Computed effects of changes to an antibody Fv against a DB domain protein from Rhabditida

The target is a domain of unknown function DB domain-containing protein from Rhabditida; the sequence shown may be only one domain of it.

Target sequence: MTRELDFKNEKINFTTYAQFTNPNYHFRKCCENRQLPDACLSKCHFNSFTKNALQEMFFKNDPCPLEAAADIQYCAAQGKDHRNCCEKAGVGRTIAGEKCLTFCDQRPGNVTRLSWDYVPCYDRFESIKRCFYDEIKAVAIQKFTPQLEDPRYAEEIFK

Starting antibody Fv, with heavy and light variable domains VH and VL, each numbered sequentially from its first residue: VH: QVQLQQSGAELVRAGSSVKMSCKASGYTFTDAAINWVKQRPGQGLEWIGYIYPGDGLASYNEKFKGKTTLTVDRSSSTAYMQLRSLTSEDAAVYFCARQLFVALFYILLGFDSWGQGTTLTVSS VL: DIQMTQTTSSLSASLGDRVTISCRASQDIDKNLNWYQQKPDGTVKLLIYYSNRLQSGVPSRFSGSGSGTDYSLTISNLEHEDIATYFCQQDETLPTTFGGGTKLEIK

Modelled complex:
């Protein structure tokens, strides 16, 4: 260690701060840590994780095996419960009601057997993703802003 | 084999209502949705809505809200469509059709089994 | 609503011919495109789903292709039983919508 800061409280520069507060960094890192095939890593980005990408995996037009879909969704949420955000975003306001909030709870051990009664939740896919993105970003900003060498960048990122 | 058997042809007066049926067999009724489709000459095929027997909830094409009510009877594996306030525009052949869904992958499969159609004629 | 257009309303061909029926969507439907056959007696059968997937029990002379907004159904080696009207359907967005149909006749 060549820096005067202790290992647990090291300051980070703007480039590292921008990376660590980007939800796409955490999404991809989660997929890498779970050892998903290289063919799947391109889907571990909020712009690439789409309904169509899942359809292409299911129909085997994509080399990412469909068995990875659960891990990709887990990593998009960082394995956390986002139901509070989803409720405010109207995810529970479909004909299917509050069962749609199930997609927002990605904690380990919460397995839901999905059936046709979840089809109305389909229209909330992007709203659910937005909640994952926004909450992951907020947590990362709270965690890494104290470590930033020049705290003015925290204000720039929020703008 | 999957089969959807629809009720027979209807001749009904303008202004009244009609209720037609679609009896499913050869599969578990709660595993799939039932869609309803209208066919008039020159208009082709027009989707009315679907109903899922598992929860009894329907989703409608906005064009047909207020005109139609979709229901199911799980004990008889039968779906129903009621049309109200009939006009000459409602005279058509009406089909029911089955559709499967793969929820985790957001896949709606095609309408893979169709009923034979019910012809509705509307008299003045 | 997504409009589906089949510009050819009627098509005449000979037994053994190869025909192609076109379907265009008013916006990208991401291969969520199905093909149906309606026989003269009015019965309807699914042929192709997800642009190019052959439904179980459908002869392999039927095939589908396309992506984005442009799709087609190809019937090779036409047989007399192929006399029918063919409809495309998008199932990307509710309400699901159908093309106007293409009637195929055998000379």
């Amino acid at each position: 260690m060549t820096r005067e800061l202790d290992f647990k409280n090291e300051k980070i520069n703007f480039t590292t701060y921008a990376q660590f507060t980007n939800p796409n960094y955490h999404f991809r890192k989660c997929c890498e840590n779970r050892q998903l095939p290289d063919a799947c890593l391109s889907k571990c980005h909020f712009n690439s994780f789409t309904k169509n990408a899942l359809q292409e995996m299911f129909f085997k037009n994509d080399p990412c095996p469909l068995e990875a879909a659960a891990d990709i969704q887990y990593c998009a949420a960082q394995g956390k419960d986002h139901r509070n955000c989803c409720e405010k975003a109207g995810v529970g306001r479909t004909i299917a009601g509050e069962k749609c909030l199930t997609f927002c709870d990605q904690r380990p051990g919460n397995v839901t057997r999905l059936s046709w009664d979840y089809v109305p939740c389909y229209d909330r896919f992007e709203s659910i993703k937005r909640c994952f993105y926004d909450e992951i970003k907020a947590v990362a900003i709270q965690k890494f802003t104290p470590q930033l060498e020049d705290p003015r960048y925290a204000e720039e990122i929020f703008k | 084999q999957v089969q959807l058997q629809q009720s027979g042809a209807e001749l009904v007066r303008a202004g009244s209502s009609v209720k037609m049926s679609c009896k499913a067999s050869g599969y578990t009724f709660t595993d799939a949705a039932i869609n309803w489709v209208k066919q008039r000459p020159g208009q082709g095929l027009e989707w009315i809505g679907y109903i899922y027997p598992g929860d009894g909830l329907a989703s409608y094409n906005e064009k047909f809200k207020g005109k139609t009510t979709l229901t199911v009877d799980r004990s008889s594996s039968t779906a129903y469509m009621q049309l109200r306030s009939l006009t000459s525009e409602d005279a058509a052949v009406y089909f029911c059709a089955r559709q499967l869904f793969v929820a985790l992958f957001y896949i709606l499969l095609g309408f893979d089994s169709w009923g034979q159609g019910t012809t509705l004629t509307v008299s003045s | 609503d997504i409009q589906m257009t089949q510009t050819t309303s009627s098509l005449s061909a000979s037994l053994g011919d190869r025909v192609t029926i076109s379907c265009r969507a008013s916006q990208d439907i991401d291969k969520n495109l199905n093909w149906y056959q309606q026989k003269p007696d009015g019965t309807v059968k699914l042929l192709i789903y997800y642009s190019n997937r052959l439904q179980s029990g459908v002869p392999s002379r039927f095939s589908g292709s396309g992506s984005g907004t442009d799709y087609s159904l190809t019937i090779s080696n036409l047989e007399h039983e192929d006399i029918a009207t063919y409809f495309c359907q998008q199932d990307e967005t509710l309400p699901t919508t159908f093309g106007g149909g293409t009637k195929l006749e055998i000379k």

Nothing here is measured: the structures are computer models, and the effects on binding are predictions made from those modelled interfaces.

The first variant carries VH Y52K/Y106L. Predicted binding is much weaker, and the starting design remains the running best. In that design, Y52 in CDR-H2 lies against W116 and D117 of the target, while Y106 in CDR-H3 sits against target residues L54, Y122 and F125 and makes a backbone hydrogen bond to Y122. With both changes, the model no longer places either residue reliably, so no new contacts can be read. One plausible cause is that leucine at 106 gives up an aromatic ring in a pocket lined by aromatic target residues.

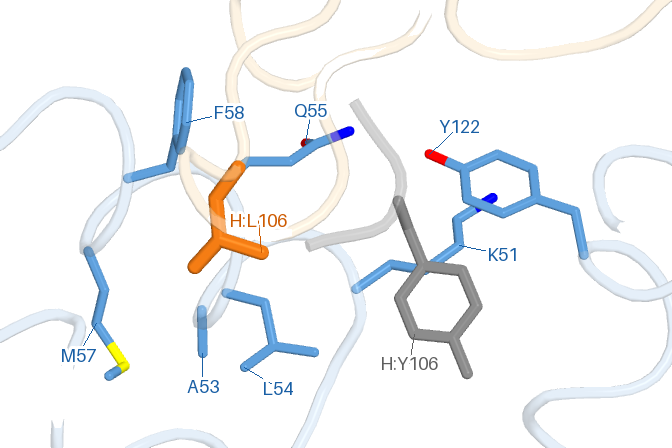
Close-up of VH Y106L laid onto the earlier design's pose, with the old side chain in gray, the new one in orange and target residues including L54, Q55, F58 and Y122 in blue. These views use one predicted model apiece and draw its polar contacts as dashes; the discussion ignores those that don't recur across predictions.

The next variant joins VH F105L/L109W, both in CDR-H3. It is much less likely to bind, by the model, and the running best is unchanged. F105 starts out buried against the target's F58, L66 and A69, a nonpolar patch on its helices, whereas L109 only grazes F59. Neither new side chain is placed with confidence. Leucine is smaller than phenylalanine and probably fills the patch less well, though the bulky tryptophan at 109 could also contribute.

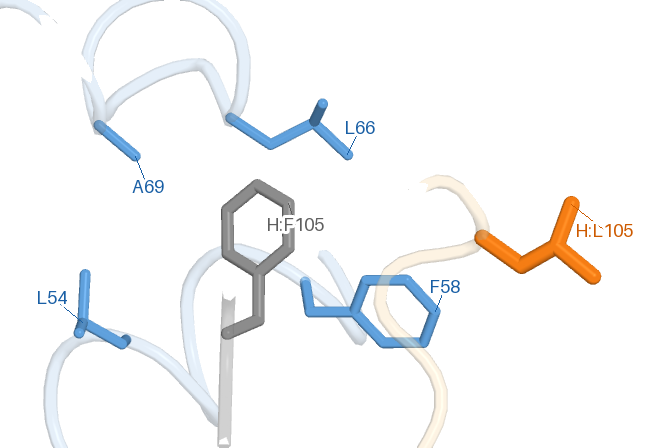
Close-up of VH F105L laid onto the earlier design's pose, with target residues L54, F58, L66 and A69.

A variant with VH Y106L and VL D30S/Y50I follows. These changes are expected to hurt binding badly, and the starting design still leads. VL D30, in CDR-L1, touches the target's N52. VL Y50, in CDR-L2, rests on Q55 and F59 and hydrogen-bonds to E56. VH Y106 has the aromatic surroundings already described. None of the replacements has a dependable modelled position. Isoleucine at VL 50 cannot make the side-chain hydrogen bond that tyrosine makes to E56, which may add to the loss of the ring at VH 106.

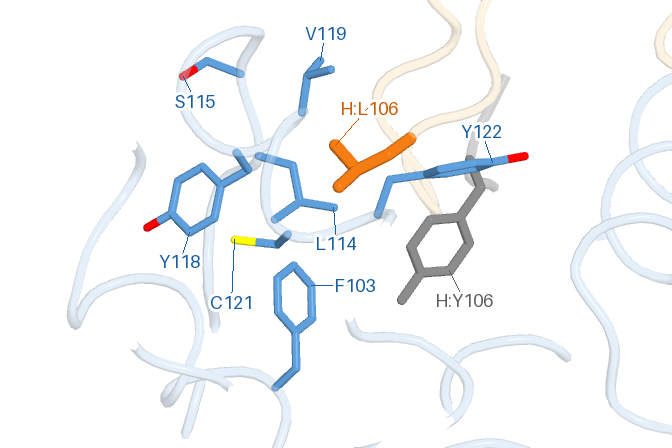
Close-up of VH Y106L, with target residues including F103, V119, C121 and Y122.

VH A103P/Y106F changes two CDR-H3 positions. Predicted binding is stronger, and this variant becomes the running best. A103 lies against the target's L114, and P103 keeps only a slight contact there. F106 leaves L54 and loses the backbone hydrogen bond to Y122, but it holds on to Y122 and F125 and reaches F103, Y118 and C121. Nearby, F105 gives up F58 and L66. The contacts do not clearly explain the gain, and neither change can be credited alone. It is at least consistent with an aromatic ring being useful at 106.

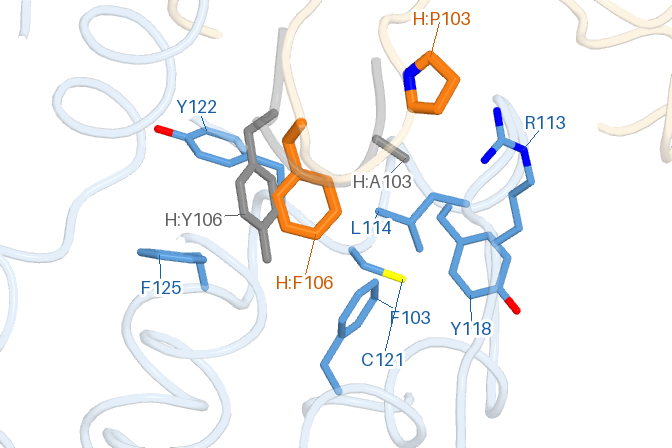
Close-up of VH Y106F/A103P, with target residues including F103, L114, Y118, C121, Y122 and F125.

From this new base, the VH D31Y/F106L/L109S variant is predicted to weaken binding severely, so A103P/Y106F stays in place. D31 in CDR-H1 makes only a glancing contact with the target's W116, and L109 does the same with F59. F106 is far more engaged, lying among F103, Y118, C121, Y122 and F125. No replacement is placed reliably. Leucine again removes the ring at 106, a likely contributor, but the changes at 31 and 109 cannot be excluded.

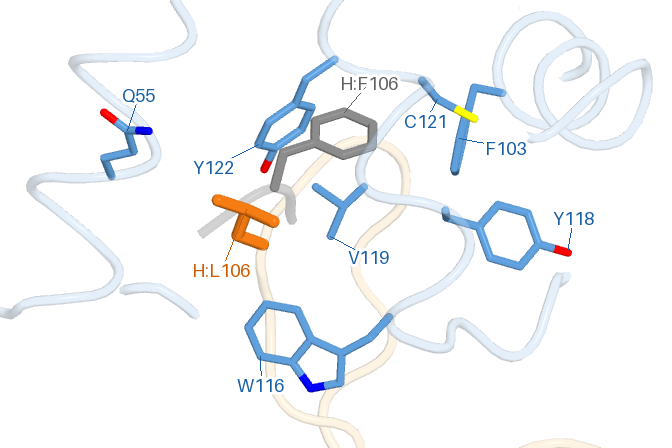
Close-up of VH F106L, with target residues including F103, Y118, V119, C121 and Y122.

VH L108P is then combined with VL N32D. Predicted binding is weaker, and the running best is retained. L108 in CDR-H3 covers the target's W116 and V119. P108 touches Y122 instead and makes a backbone hydrogen bond to Q55. In CDR-L1, N32 exchanges its hydrogen bond with Q55 for a salt bridge from D32 to K51. The whole pose moves: VH V102 gains L54 and L66, and L100 gains F58, but Y52 and D55 move away from D117 and Q99 loses its backbone hydrogen bond to W116. Losing leucine's nonpolar cover over W116 and V119 may outweigh the new polar contacts.

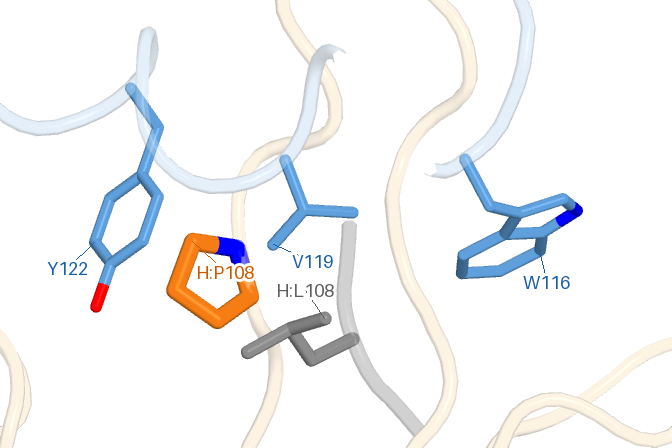
Close-up of VH L108P, with target residues W116, V119 and Y122.

VH Y52H/L100Q tests CDR-H2 and CDR-H3 together. The variant is less likely to bind, by the model, and is not carried forward. H52 still meets the target's W116 but loses D117. Q100 keeps the same light touch on W116 that L100 has, and F106 loses C121. Histidine is smaller and more polar than tyrosine, so it may be a poorer partner for the large ring of W116. The separate effect of L100Q is unknown.

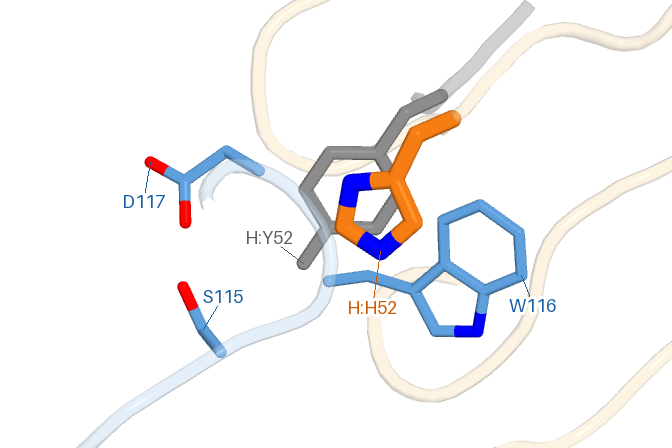
Close-up of VH Y52H, with target residues S115, W116 and D117.

Next come VH F106Y and VL D30K. Predicted binding is far stronger, and this variant becomes the running best. Y106 now touches the target's K51, L54, Y122 and F125 and makes a backbone hydrogen bond to Q55. K30 keeps the contact and backbone hydrogen bond that D30 has with N52. In CDR-H3, V102 gains a backbone hydrogen bond to Y122, and P103 and L104 settle against L114. Tyrosine offers both a ring and a polar hydroxyl, which may suit this mixed surroundings. Even so, tyrosine was also there at the start; relative to that design, the differences are A103P and D30K, and neither is isolated.

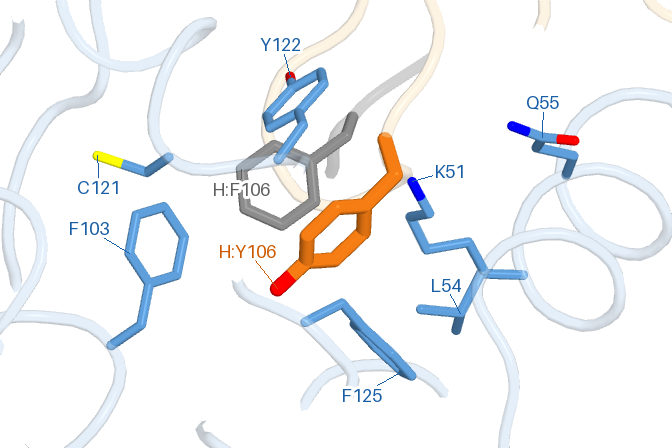
Close-up of VH F106Y, with target residues including K51, L54, Q55, Y122 and F125.

VH D55H/Y106R is predicted to weaken binding greatly, leaving the running best as it was. D55 in CDR-H2 sits near the target's D117, two negative charges close together, and H55 makes direct contact with D117. That apparent relief does not rescue the variant. R106 keeps Y122 and gains V119 but loses L54, F125 and the backbone hydrogen bond to Q55, and it brings a positive charge near K51. Backbone hydrogen bonds from Q99 to W116 and from V102 to Y122 also disappear, and F105 leaves F58. A charged side chain is probably a poor substitute for tyrosine in this largely aromatic pocket.

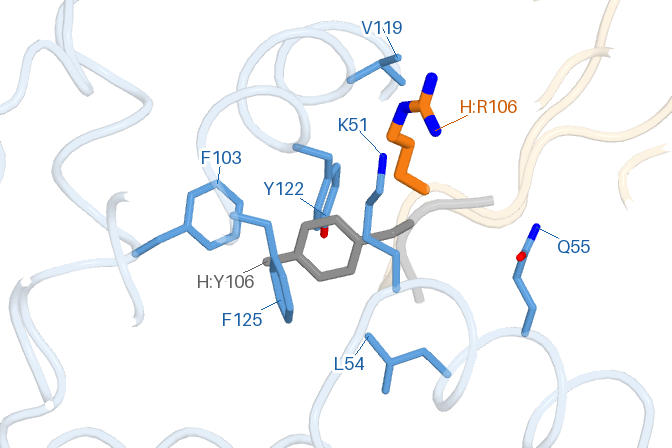
Close-up of VH Y106R, with target residues including K51, L54, Q55, V119, Y122 and F125.

The same VH change, Y106R, is paired with VL R53F in another variant. It too is expected to hurt binding strongly, and the running best stands. This time R106 retains only Y122 among the target residues that Y106 contacts. In CDR-L2, F53 still rests on the target's F59 but cannot replace the hydrogen bond from the R53 side chain to the F59 backbone. V102 and F105 suffer the same losses as in the previous variant. The result again fits the idea that arginine is unsuited to the pocket around 106, although R53F may share the blame.

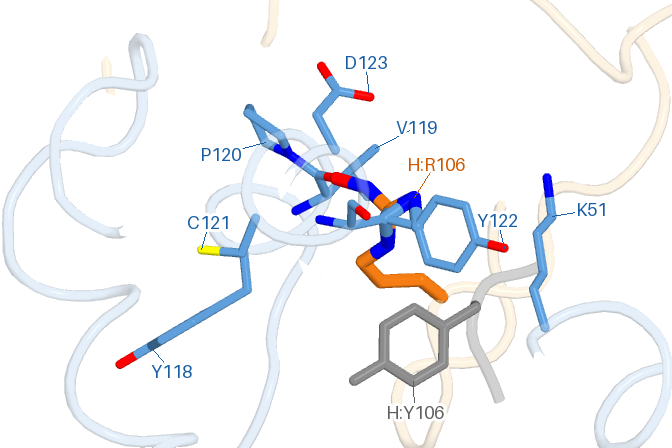
Close-up of VH Y106R, with target residues including K51, Y118, V119, C121 and Y122.

VH Y52L/I107L with VL R53N comes next. It is more likely to bind, by the model, and replaces the running best. L52 keeps the target's W116 and D117 and adds I95 and P120. L107 in CDR-H3 preserves the contacts of I107 with Q55, F58 and F59. N53 still touches F59, though without the hydrogen bond to its backbone. Around L52, P53 meets W116, G54 forms a backbone hydrogen bond to D117, and D55 forms a salt bridge with K99; L104 loses L114. Leucine's nonpolar side chain may suit I95 and P120, but the gain belongs to the set of changes.

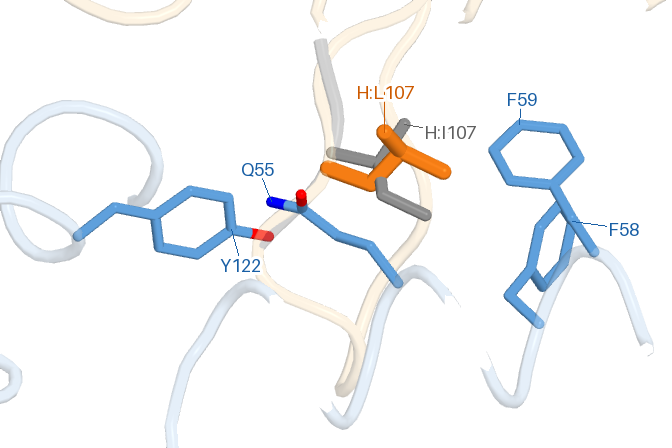
Close-up of VH I107L, with target residues Q55, F58, F59 and Y122.

With VH F105Y/L107I/L108R, predicted binding is much weaker, and the running best does not change. Y105 leaves the target's L54, F58, L66 and A69 for faint contacts with Q73 and Y122. I107 retains Q55 and F58 but loses F59. R108 gives up W116 and V119, barely reaching Y122. The disturbance extends to A33 and Y50, which lose W116, and to L52, which loses I95; new contacts from D31 to W116 and L57 to I95 do not compensate. Adding a hydroxyl at 105 and a charge at 108 probably suits these nonpolar surfaces badly.

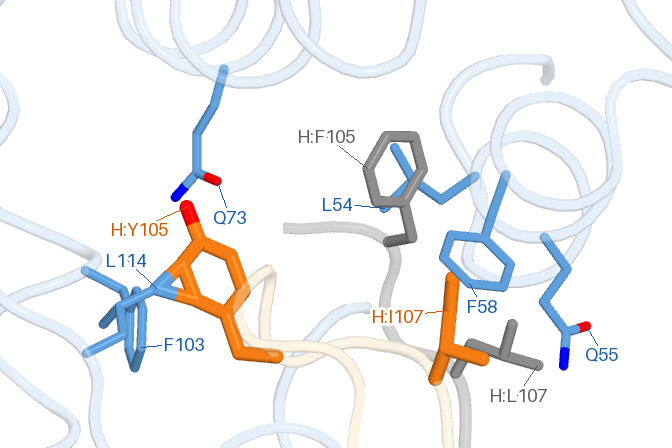
Close-up of VH F105Y/L107I with the old binder laid onto the new pose, and target residues including L54, Q55, F58 and Q73.

VH L52Y and VL K30D return two positions to their starting residues. Together they are predicted to weaken binding severely, so L52 and K30 remain. Y52 keeps the target's W116 and D117 but loses I95 and P120. P53 also leaves W116, G54 loses its backbone hydrogen bond to D117, and the D55 salt bridge with K99 breaks. D30 still touches N52 but lacks the backbone hydrogen bond. F101 and L108 gain Y122, and P103 gains S115. Tyrosine's bulkier, more polar side chain may fit less well beside I95 and P120, but the light-chain change prevents a clean assignment.

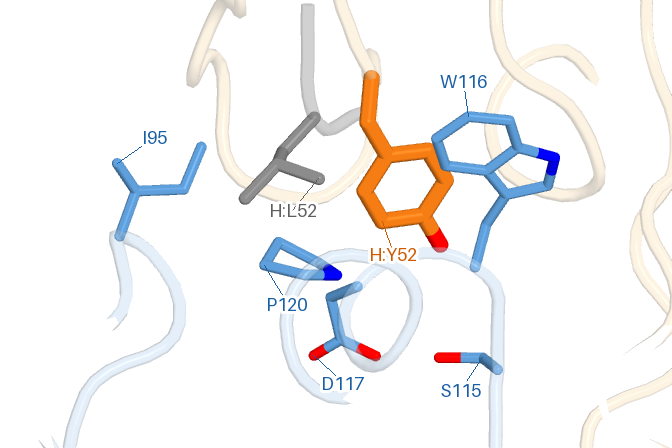
Close-up of VH L52Y, with target residues I95, S115, W116, D117 and P120.

VH L52Y/L57F/F101W gives weaker predicted binding and leaves the running best untouched. Y52 now contacts the target's S115 and W116, losing I95, D117 and P120. F57, also in CDR-H2, takes up contacts with those three residues, where L57 only brushes I95. In CDR-H3, W101 keeps L114, S115, W116 and V119 and adds Y122. Yet the P53, G54 and D55 contacts that accompany L52 are lost again. More aromatic surface at 57 and 101 evidently does not offset the combined cost in the model.

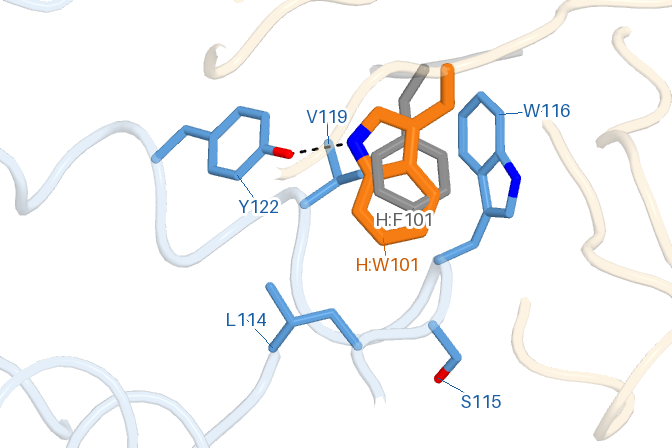
Close-up of VH F101W, with target residues L114, S115, W116, V119 and Y122.

VH S59A/F101M/Y106T is far less likely to bind, by the model, and the running best holds. A59 in CDR-H2 keeps the slight contact that S59 has with the target's I95. M101 retains S115, W116 and V119 but loses L114. T106 touches only V119, abandoning K51, L54, F103, Y122, F125 and the backbone hydrogen bond to Q55. L52 also loses I95 and D117, and P53 loses W116, while L57 gains I95. Threonine is small and has no ring, so it probably leaves much of the pocket at 106 unfilled.

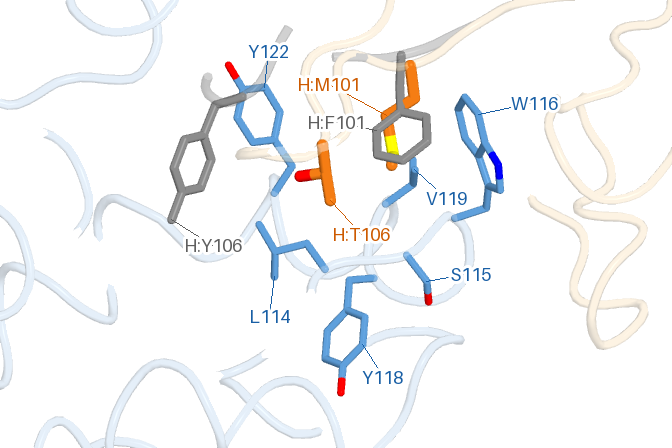
Close-up of VH Y106T/F101M with the old binder laid onto the new pose, and target residues including L114, W116, V119 and Y122.

VH D31S/A33L/Y50R spans CDR-H1 and CDR-H2. The changes are expected to hurt binding very much, and they are not kept. A33 and Y50 both lie against the target's W116, which D31 merely brushes. S31 and R50 have no lasting target contact, and L33 only skims V119. L52 loses I95, W116 and D117, although L57 gains I95. A larger residue at 33 and a charged one at 50 may both disturb the fit around W116; their effects cannot be separated.

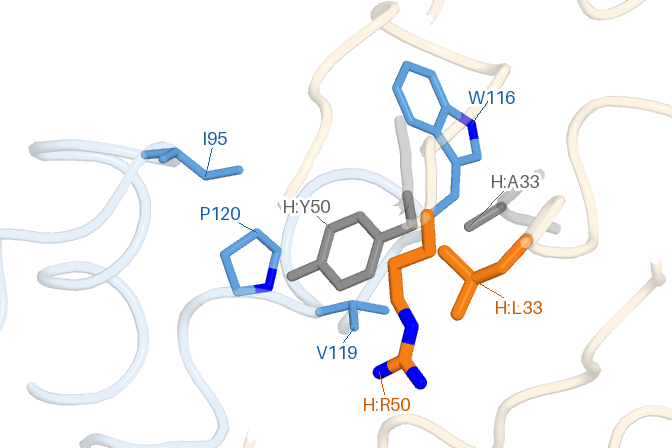
Close-up of VH Y50R/A33L, with target residues I95, W116, V119 and P120.

VH L52Y/F101W repeats two earlier changes without L57F. Predicted binding is weaker, and the running best is kept. Y52 retains the target's W116 and D117 but not I95 or P120. W101 again adds Y122 to the contacts of F101. The P53 contact with W116, the G54 backbone hydrogen bond to D117 and the D55 salt bridge with K99 are absent once more. Since L57F is not present, it is not needed for the decline. The loss of the contacts around L52 is a plausible reason, but F101W remains a possible contributor.

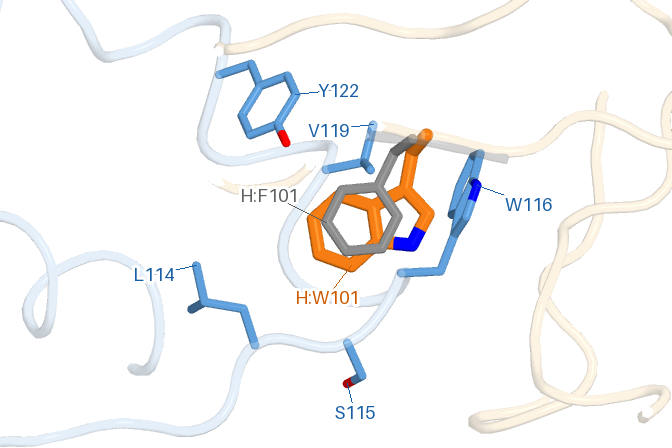
Close-up of VH F101W, with target residues L114, S115, W116, V119 and Y122.

The overall best is the variant that introduced VH Y52L/I107L and VL R53N. Relative to the starting design, it carries VH Y52L/A103P/I107L and VL D30K/R53N, and its predicted binding is far stronger.

Final design: VH: QVQLQQSGAELVRAGSSVKMSCKASGYTFTDAAINWVKQRPGQGLEWIGYILPGDGLASYNEKFKGKTTLTVDRSSSTAYMQLRSLTSEDAAVYFCARQLFVPLFYLLLGFDSWGQGTTLTVSS VL: DIQMTQTTSSLSASLGDRVTISCRASQDIKKNLNWYQQKPDGTVKLLIYYSNNLQSGVPSRFSGSGSGTDYSLTISNLEHEDIATYFCQQDETLPTTFGGGTKLEIK

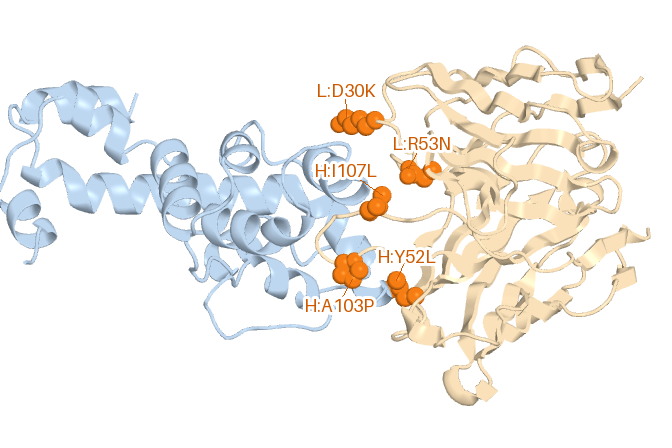
The whole final complex, with the target in pale blue, the binder in pale orange and the side chains that differ from the start shown as orange spheres.

For this target, the predictions favor a heavy chain that covers two neighboring surfaces. Around the target's W116, they favor small A33, aromatic Y50 and nonpolar L52, with F101 and L108 adding nonpolar cover from CDR-H3. At 52, lysine, histidine and a return to tyrosine all appear in weaker variants, but always beside other changes. Leucine there coincides with useful contacts from P53, G54 and D55, including the salt bridge to K99. Methionine and tryptophan at 101 bring no demonstrated benefit, and proline or arginine at 108 accompanies weaker predicted binding.

The second surface, around L54, F58, L66, Y122 and F125, favors phenylalanine at VH 105 and an aromatic residue at 106. Tyrosine is the choice at 106 in the final design; phenylalanine is tolerated in one improved variant, while leucine, arginine and threonine occur only in much weaker ones. Leucine or isoleucine at 107 can cover Q55 and F58.

The light chain supports the edge of the site. Its K31 pairs with the target's E56, Y50 combines ring contact with hydrogen bonding, and Y49 lies against F59. K30 and N53 belong to the best design, but their individual value is unresolved. The main things to avoid are charge in the nonpolar parts of the heavy-chain interface, loss of the ring at 106, and extra bulk at 33. Because every variant combines changes, these are preferences to test one at a time, not settled rules.